# Variants of a minibinder against a putative restriction endonuclease

The target is a putative restriction endonuclease domain-containing protein from Verrucomicrobiota.

Target sequence: MSETYEEIVEGETYLRMPPGARHEVICTRLHELIAASLANIATTRLLPRRSVVQIASGTLVRPDLALVTVATGKVWLAAEIISSDDHRPDTVTKKQIYEELNIPRLWMIDPRYDNVEVYHGSQYGLMLKRILAGRETLTEQLLPTLQVTIAELFQA

Starting binder sequence: KTLEEIEHGAFKVANELKVLVLRFLRGPLARVIREGGSAEDALRAFEDGVRENAPEIRKIERMIREVAA

Structure prediction before any mutation:
């Protein structure tokens, strides 16, 4: 998608620039791997990228990737690809939004260093579990067949 | 503030500091080490990392003030 889009944070509308080509290649690869891992899982649904998700009254975001529980419609995993573009929201703000939701899983994907930060929700906020790079693999217990080799996710 | 509230806030601050440390180690410093860089290269990477994470550092500062308030 090459058009601008909107997010609403605490009642204020923010115009976001379309993501770049590398961002979208990474996003597509991750979506394909996640969709394959859901082949035999009926309780979780993968949203189209940048679907509107209501976090709270007055806060609507469009995550690069989101998994929802089918029964409740609640997001349990989100992934955000970090952009160096000045017109994208800073990672602190996005992470804080998901932290206030008490999201069980957040992945921050960083093309600056070709790594992925894995966060789990807790009573202390989002806890960093690991930062994955290179030949290390991204896995998730609730997606038992998922294995993402980090270097392959970032490959040009 | 109760002792429990102070400890809860301190754990949150510690968690954010852990994120910065690990981010530096797995990003810019790992790259310098992998590429065989000098001590000067490592210091430059640290300085760049501080600039790149200025918003996170400001968040930690705010969190510390809230614990102390």
């Amino acid at each position: 998608m090459s058009e601008t889009y909107e997010e609403i944070v605490e009642g204020e509308t923010y115009l976001r620039m379309p993501p770049g080509a590398r961002h979208e290649v990474i996003c597509t690869r991750l979506h394909e791997l996640i969709a394959a891992s859901l082949a035999n899982i009926a309780t979780t649904r993968l949203l189209p990228r940048r679907s509107v998700v209501q976090i709270a009254s007055g806060t609507l975001v469009r995550p690069d990737l989101a998994l929802v529980t089918v029964a409740t419609g609640k997001v349990w995993l989100a992934a955000e690809i970090i952009s160096s573009d000045d017109h994208r929201p800073d990672t602190v703000t996005k992470k804080q939004i998901y932290e206030e939701l008490n999201i069980p899983r957040l992945w921050m994907i960083d093309p600056r260093y070709d790594n992925v930060e894995v966060y789990h929700g807790s009573q202390y906020g989002l806890m960093l579990k690991r930062i994955l790079a290179g030949r290390e693999t991204l896995t998730e217990q609730l997606l038992p067949t998922l294995q993402v080799t980090i270097a392959e996710l970032f490959q040009a | 503030k109760t002792l429990e509230e102070i400890e809860h806030g301190a754990f949150k601050v510690a968690n954010e500091l852990k994120v910065l440390v690990l981010r530096f180690l797995r990003g810019p410093l790992a790259r310098v080490i992998r590429e065989g860089g000098s001590a000067e290269d490592a210091l430059r990477a640290f300085e760049d990392g501080v600039r790149e994470n200025a918003p996170e550092i400001r968040k930690i500062e705010r969190m510390i003030r809230e614990v102390a308030a």

All structures and binding outcomes here are computed, not measured.

## K12E and R23G

In the binder's first helix, Lys12 grazes target Tyr124, while Arg23 forms a salt bridge with target Glu117 and a hydrogen bond to target Tyr119. If you make K12E and R23G, predicted binding goes down sharply.

The variant has no reliable bound position. Glycine cannot replace arginine's side-chain interactions, but the charge reversal at position 12 may also contribute.

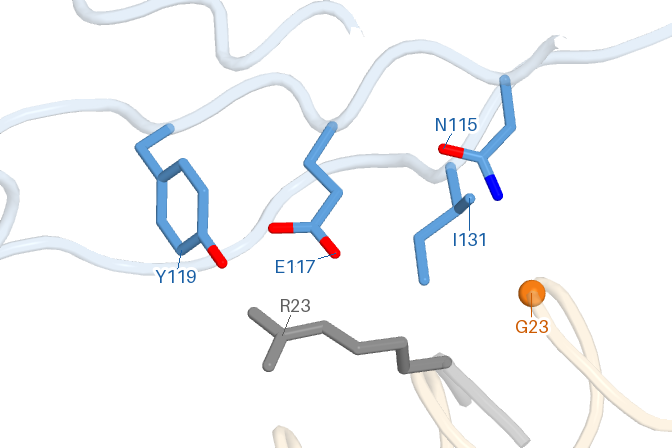
R23G near target Asn115, Glu117, Tyr119 and Ile131, with the old side chain gray, the new residue orange and target residues blue. Dashes in these pictures mark polar contacts in a single prediction; the discussion ignores those that don't recur across predictions.

## R23N

Here binder Arg23, the partner of target Glu117 and Tyr119, changes alone. If R23N were made, binding would probably be severely compromised.

Again, no dependable complex emerges. Asparagine is polar but short and neutral, which suggests that this site needs arginine's reach, its charge or both.

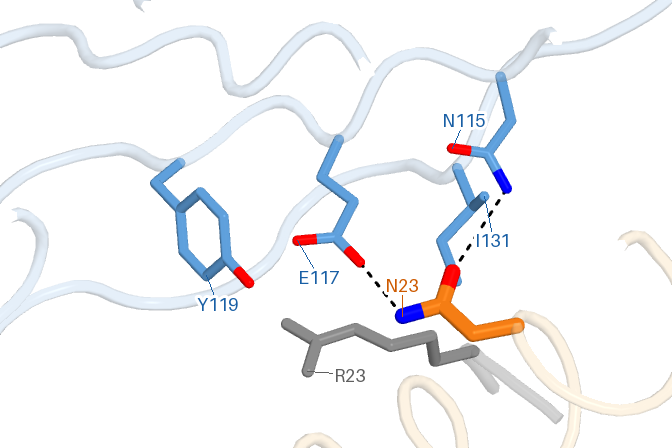
R23N near target Asn115, Glu117, Tyr119 and Ile131.

## G27H

Binder Gly27, in the first helix, lightly touches target Tyr113 and Asn115. Consider G27H. Relative to the starting design, predicted affinity is greatly lowered.

The binder cannot be placed with confidence. Glycine has only a hydrogen for a side chain, so its slight contact may conceal a space too tight for a ring.

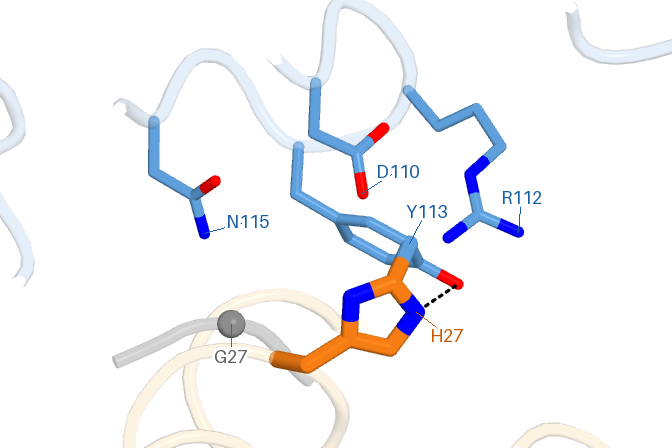
G27H near target Asp110, Arg112, Tyr113 and Asn115.

## G27W

The same binder glycine, beside target Tyr113 and Asn115, now becomes tryptophan. If you make G27W, modelled binding drops steeply.

There are no trustworthy contacts to inspect, but a similar result with a larger, more hydrophobic ring supports the idea of crowding.

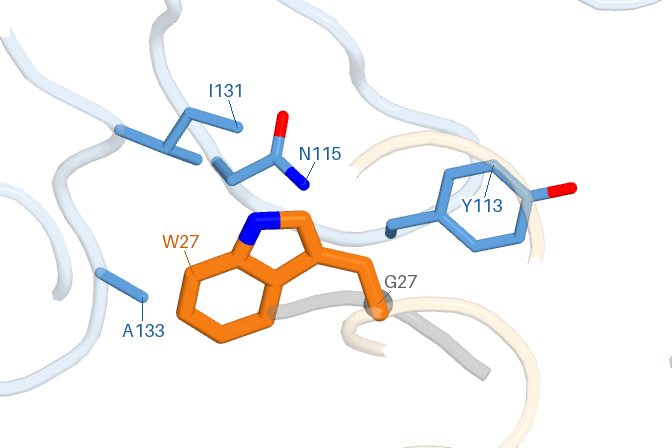
G27W near target Tyr113, Asn115, Ile131 and Ala133.

## G27Y and K59M

Binder Gly27 skims target Tyr113 and Asn115, and Lys59, in the binder's second helix, rests on target Val92. If G27Y and K59M were made, binding would probably be much weaker.

The bound arrangement is uncertain. A ring at position 27 could explain the loss by itself, so the effect of K59M remains unknown.

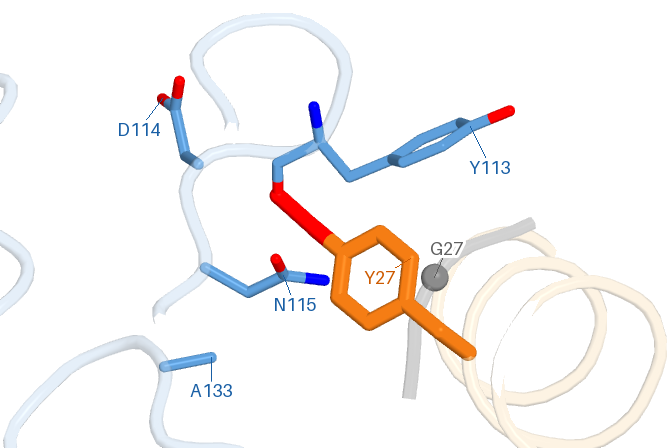
G27Y near target Tyr113, Asp114, Asn115 and Ala133.

## F11I

Phe11, in the binder's first helix, lies against target Tyr124. Consider F11I. Relative to the starting design, predicted affinity is raised, and this variant becomes the best design so far.

Ile11 meets the same tyrosine, so the contact does not require an aromatic partner. A smaller, branched side chain may fit more comfortably, though the contacts alone do not explain the gain.

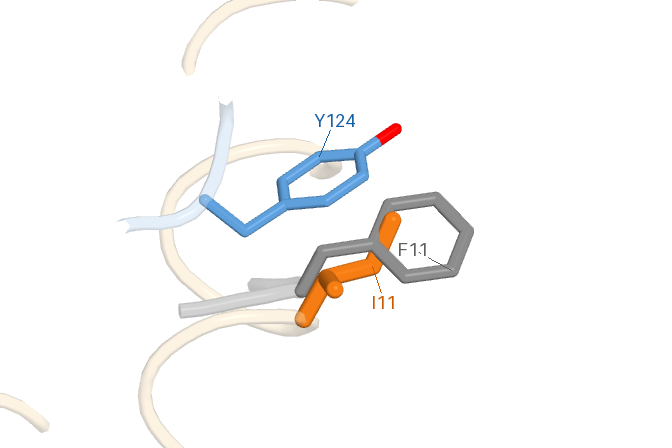
F11I beside target Tyr124.

## P28M and P55I

Binder Pro28 sits against target Tyr113, while binder Pro55, in the second helix, just reaches target Val92. If you add P28M and P55I, predicted binding goes down sharply.

Ile55 settles against target Pro89 and Val92, but Met28 only brushes Tyr113. Proline's ring often sits well on an aromatic face, and losing that fit may outweigh the added packing. Replacing either proline could also alter the backbone.

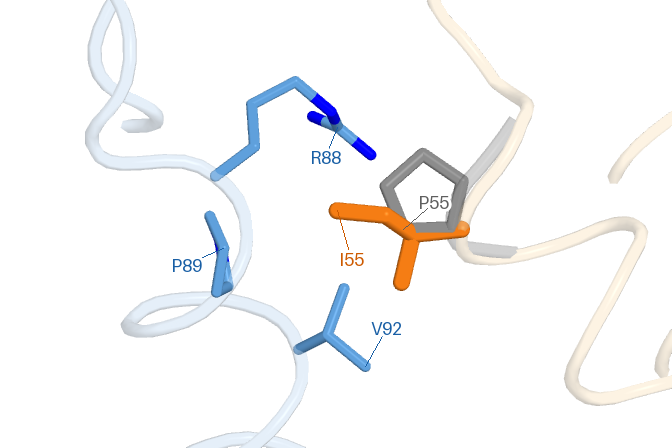
P55I near target Arg88, Pro89 and Val92.

## K12L and R26N

In the best design so far, Lys12 leans on target Tyr124, and Arg26 lies along target Ile131 while forming a salt bridge with target Glu136. If K12L and R26N were made, binding would probably be compromised.

Leu12 and Asn26 preserve the packing, and Asn26 makes a backbone hydrogen bond to target Asn115. The salt bridge disappears, however, as does the contact between binder Val19 and target Tyr119. The lost charge pair is a plausible cause, although neither mutation is tested alone.

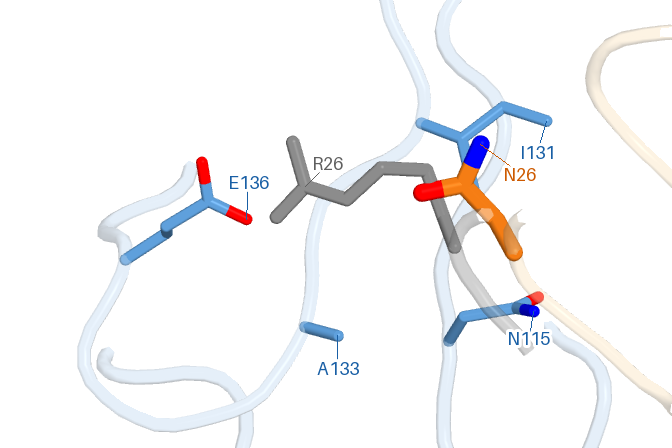
R26N near target Asn115, Ile131, Ala133 and Glu136.

## V19F and R23M

Binder Val19 nestles against target Tyr119 and Leu128. Binder Arg23 now pairs with target Glu117 and touches target Tyr113, close to the target's positive Lys95 and Arg112. Consider V19F with R23M. Relative to the best design so far, computed affinity is greatly lowered.

No convincing bound structure results. Methionine removes any repulsion but also the salt bridge, and phenylalanine may overfill the space that valine occupies.

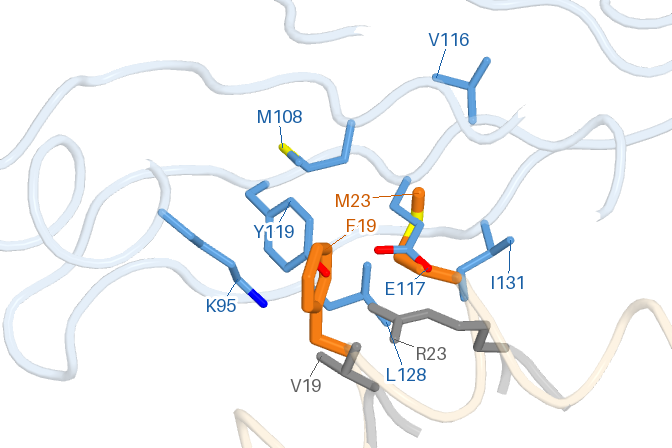
R23M and V19F laid onto the earlier design's pose, near target Lys95, Glu117, Tyr119 and Leu128.

## V13I and I33A

Neither Val13 nor Ile33, both in the binder's first helix, touches the target consistently. If you make V13I and I33A, predicted binding goes up. Both mutations are carried forward with F11I.

The new residues also lack lasting target contacts, but binder Lys18 now rests on target Leu128. A subtle adjustment of the helix may be responsible, and either mutation could cause it.

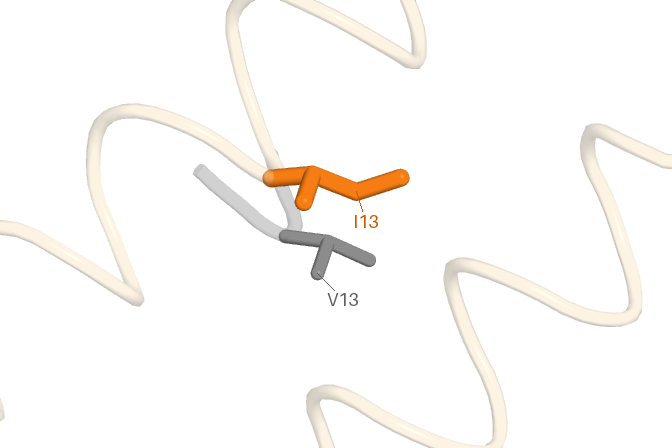
V13I, with no target residue close enough to draw.

## K12Y and V19M

Binder Lys12 contacts target Tyr124, and binder Val19 contacts target Tyr119 and Leu128. If K12Y and V19M were made, binding would probably be badly compromised.

Tyr12 adds a contact with target Met127, Met19 trades target Tyr119 for Ile131, and binder Arg23 gains a hydrogen bond to Tyr119. Meanwhile, binder Ile11 leaves Tyr124, and binder Asn15 loses its hold on target Met127 and the Leu126 backbone. The larger side chains may displace the helix, gaining contacts at their neighbors' expense.

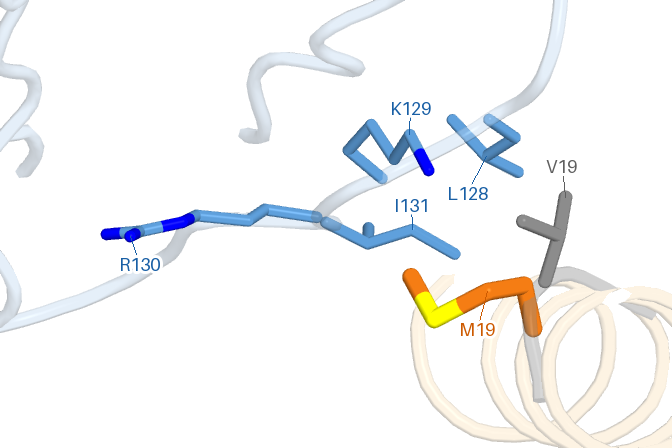
V19M near target Leu128, Lys129, Arg130 and Ile131, with the old binder laid onto the new pose.

## R34M

Binder Arg34, late in the first helix, makes only glancing contact with target Tyr113. Consider R34M. Relative to the best design so far, expected affinity is lowered.

Met34 has no persistent target contact. Binder Arg23 gains a hydrogen bond to target Tyr119, but binder Val19 parts from that tyrosine and binder Lys18 from target Leu128. The cost therefore seems indirect, perhaps through a change in how the helix sits.

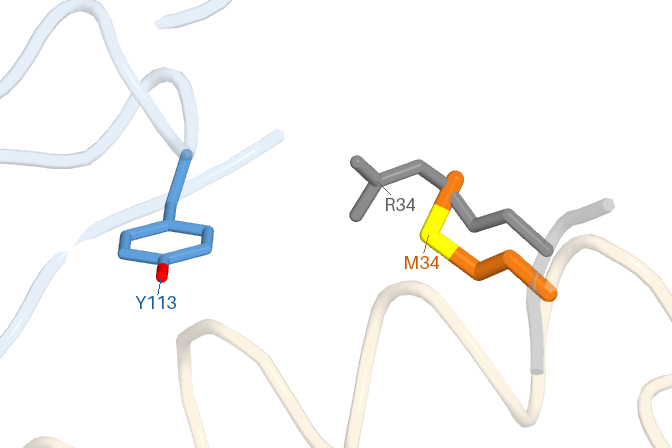
R34M near target Tyr113.

## I11F and G27W

Binder Ile11 rests on target Tyr124, and binder Gly27 grazes target Tyr113 and Asn115. If you make I11F and G27W, predicted binding falls steeply.

The complex cannot be modelled reliably. The result agrees with the single mutations, which favor isoleucine over phenylalanine at 11 and glycine over tryptophan at 27.

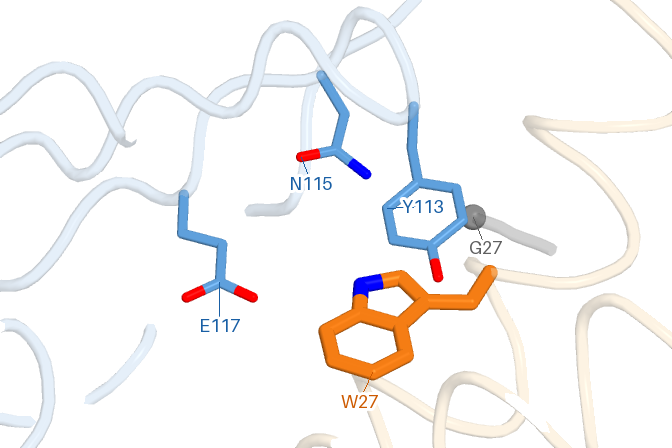
G27W near target Tyr113, Asn115 and Glu117.

## E7K and F24I

Glu7 and Phe24, in the binder's first helix, make no sustained contact with the target. If E7K and F24I were made, binding would probably be improved. Both join the best design so far.

Lys7 and Ile24 do not engage the target steadily either, so direct contacts do not explain the gain. Altered surface charge or packing within the binder might.

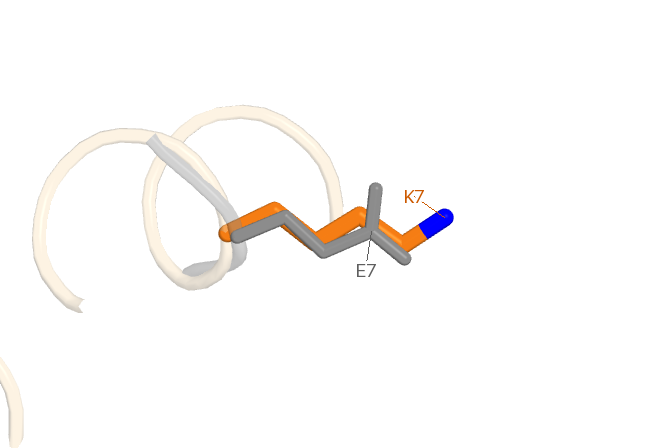
E7K, with no target residue close enough to draw.

## I11V

Binder Ile11 still lies against target Tyr124. Consider I11V. Relative to the best design so far, predicted affinity is essentially unchanged, and isoleucine stays.

Val11 keeps the tyrosine contact. Both side chains are branched and hydrophobic, and isoleucine's extra carbon appears to add little.

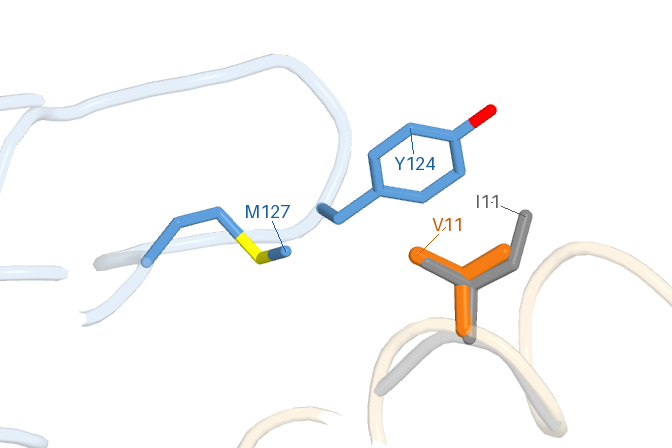
I11V near target Tyr124 and Met127.

## R23F

Binder Arg23 now lies against target Glu117 in a salt bridge and hydrogen-bonds to target Thr91, with target Lys95 nearby. If you make R23F, modelled binding goes down.

Phe23 instead leans on target Arg88 and Tyr113. Target Lys95 loses its salt bridge with binder Glu56, along with its like-charge approach to binder Lys59. The ring's packing probably cannot repay the lost polar interactions.

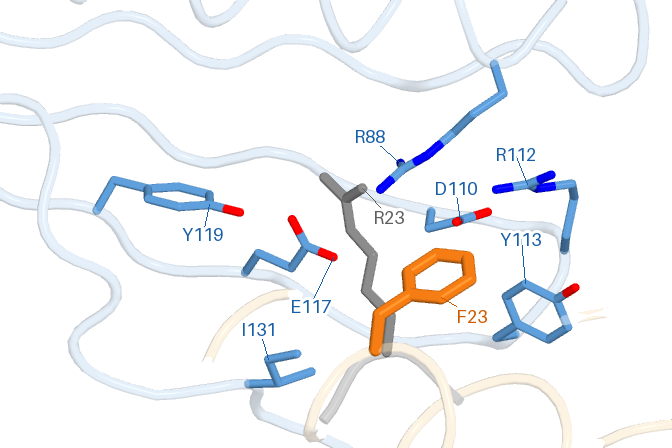
R23F near target Arg88, Tyr113, Glu117 and Tyr119.

## R23A and P28L

Binder Arg23 engages target Thr91 and Glu117, and binder Pro28 rests on target Tyr113. If R23A and P28L were made, binding would probably be severely compromised.

No credible placement is found. Alanine cannot form the salt bridge and leucine lacks proline's compact ring, so both mutations may contribute.

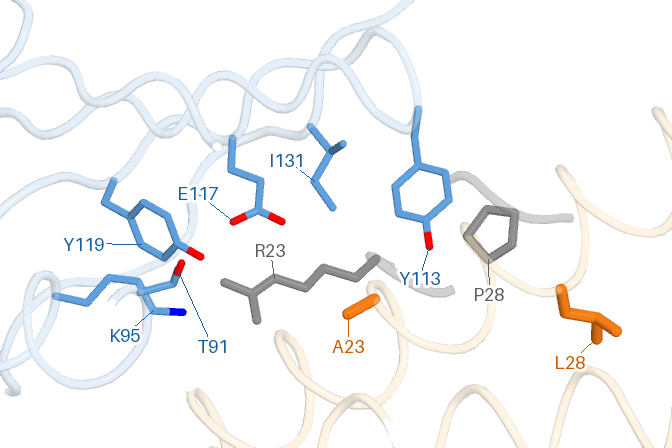
R23A and P28L near target Thr91, Lys95, Tyr113 and Glu117.

## The design with E7K, F11I, V13I, F24I and I33A

The best design overall carries these five mutations. It is predicted to bind far better than the start, and its interface is modelled with confidence.

Final binder sequence: KTLEEIKHGAIKIANELKVLVLRILRGPLARVAREGGSAEDALRAFEDGVRENAPEIRKIERMIREVAA

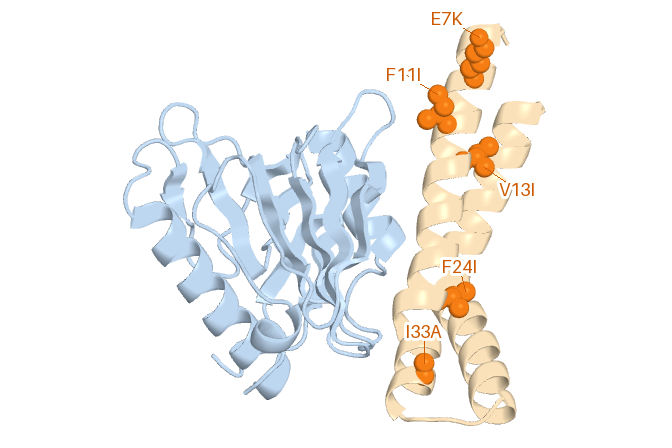
The whole final complex, with the target pale blue, the binder pale orange and side chains that differ from the start as orange spheres.

## What the target wants from a binder

The predictions favor an interface carried mainly by the binder's first helix. Binder His8, Ile11 and Lys12 gather around target Tyr124, with a compact, branched hydrophobic residue preferred at 11. Binder Asn15 and Lys18 supply hydrogen bonds to the backbone of the target strand containing Leu126 and Leu128. Alongside them, the binder's aliphatic Val19 and Leu22 cover the patch formed by target Tyr119, Leu128 and Ile131.

Further along, the predictions favor long, positive side chains: arginine at 23 for target Glu117 and, less certainly, at 26 for target Glu136. They also favor retaining binder Gly27, Pro28 and Arg34 near target Tyr113. Binder Arg31 and Glu52 engage target Arg112 and Tyr113, while the binder's acidic Glu16 and Glu56 pair with target Lys95, although no variant tests these four positions.

The predictions argue against rings at 27 and against replacing Arg23. Extra bulk at 19 and replacement of Pro28 also look unfavorable, though only in paired mutations. Positions without direct target contact deserve attention too, since four of the five retained mutations lie at such sites.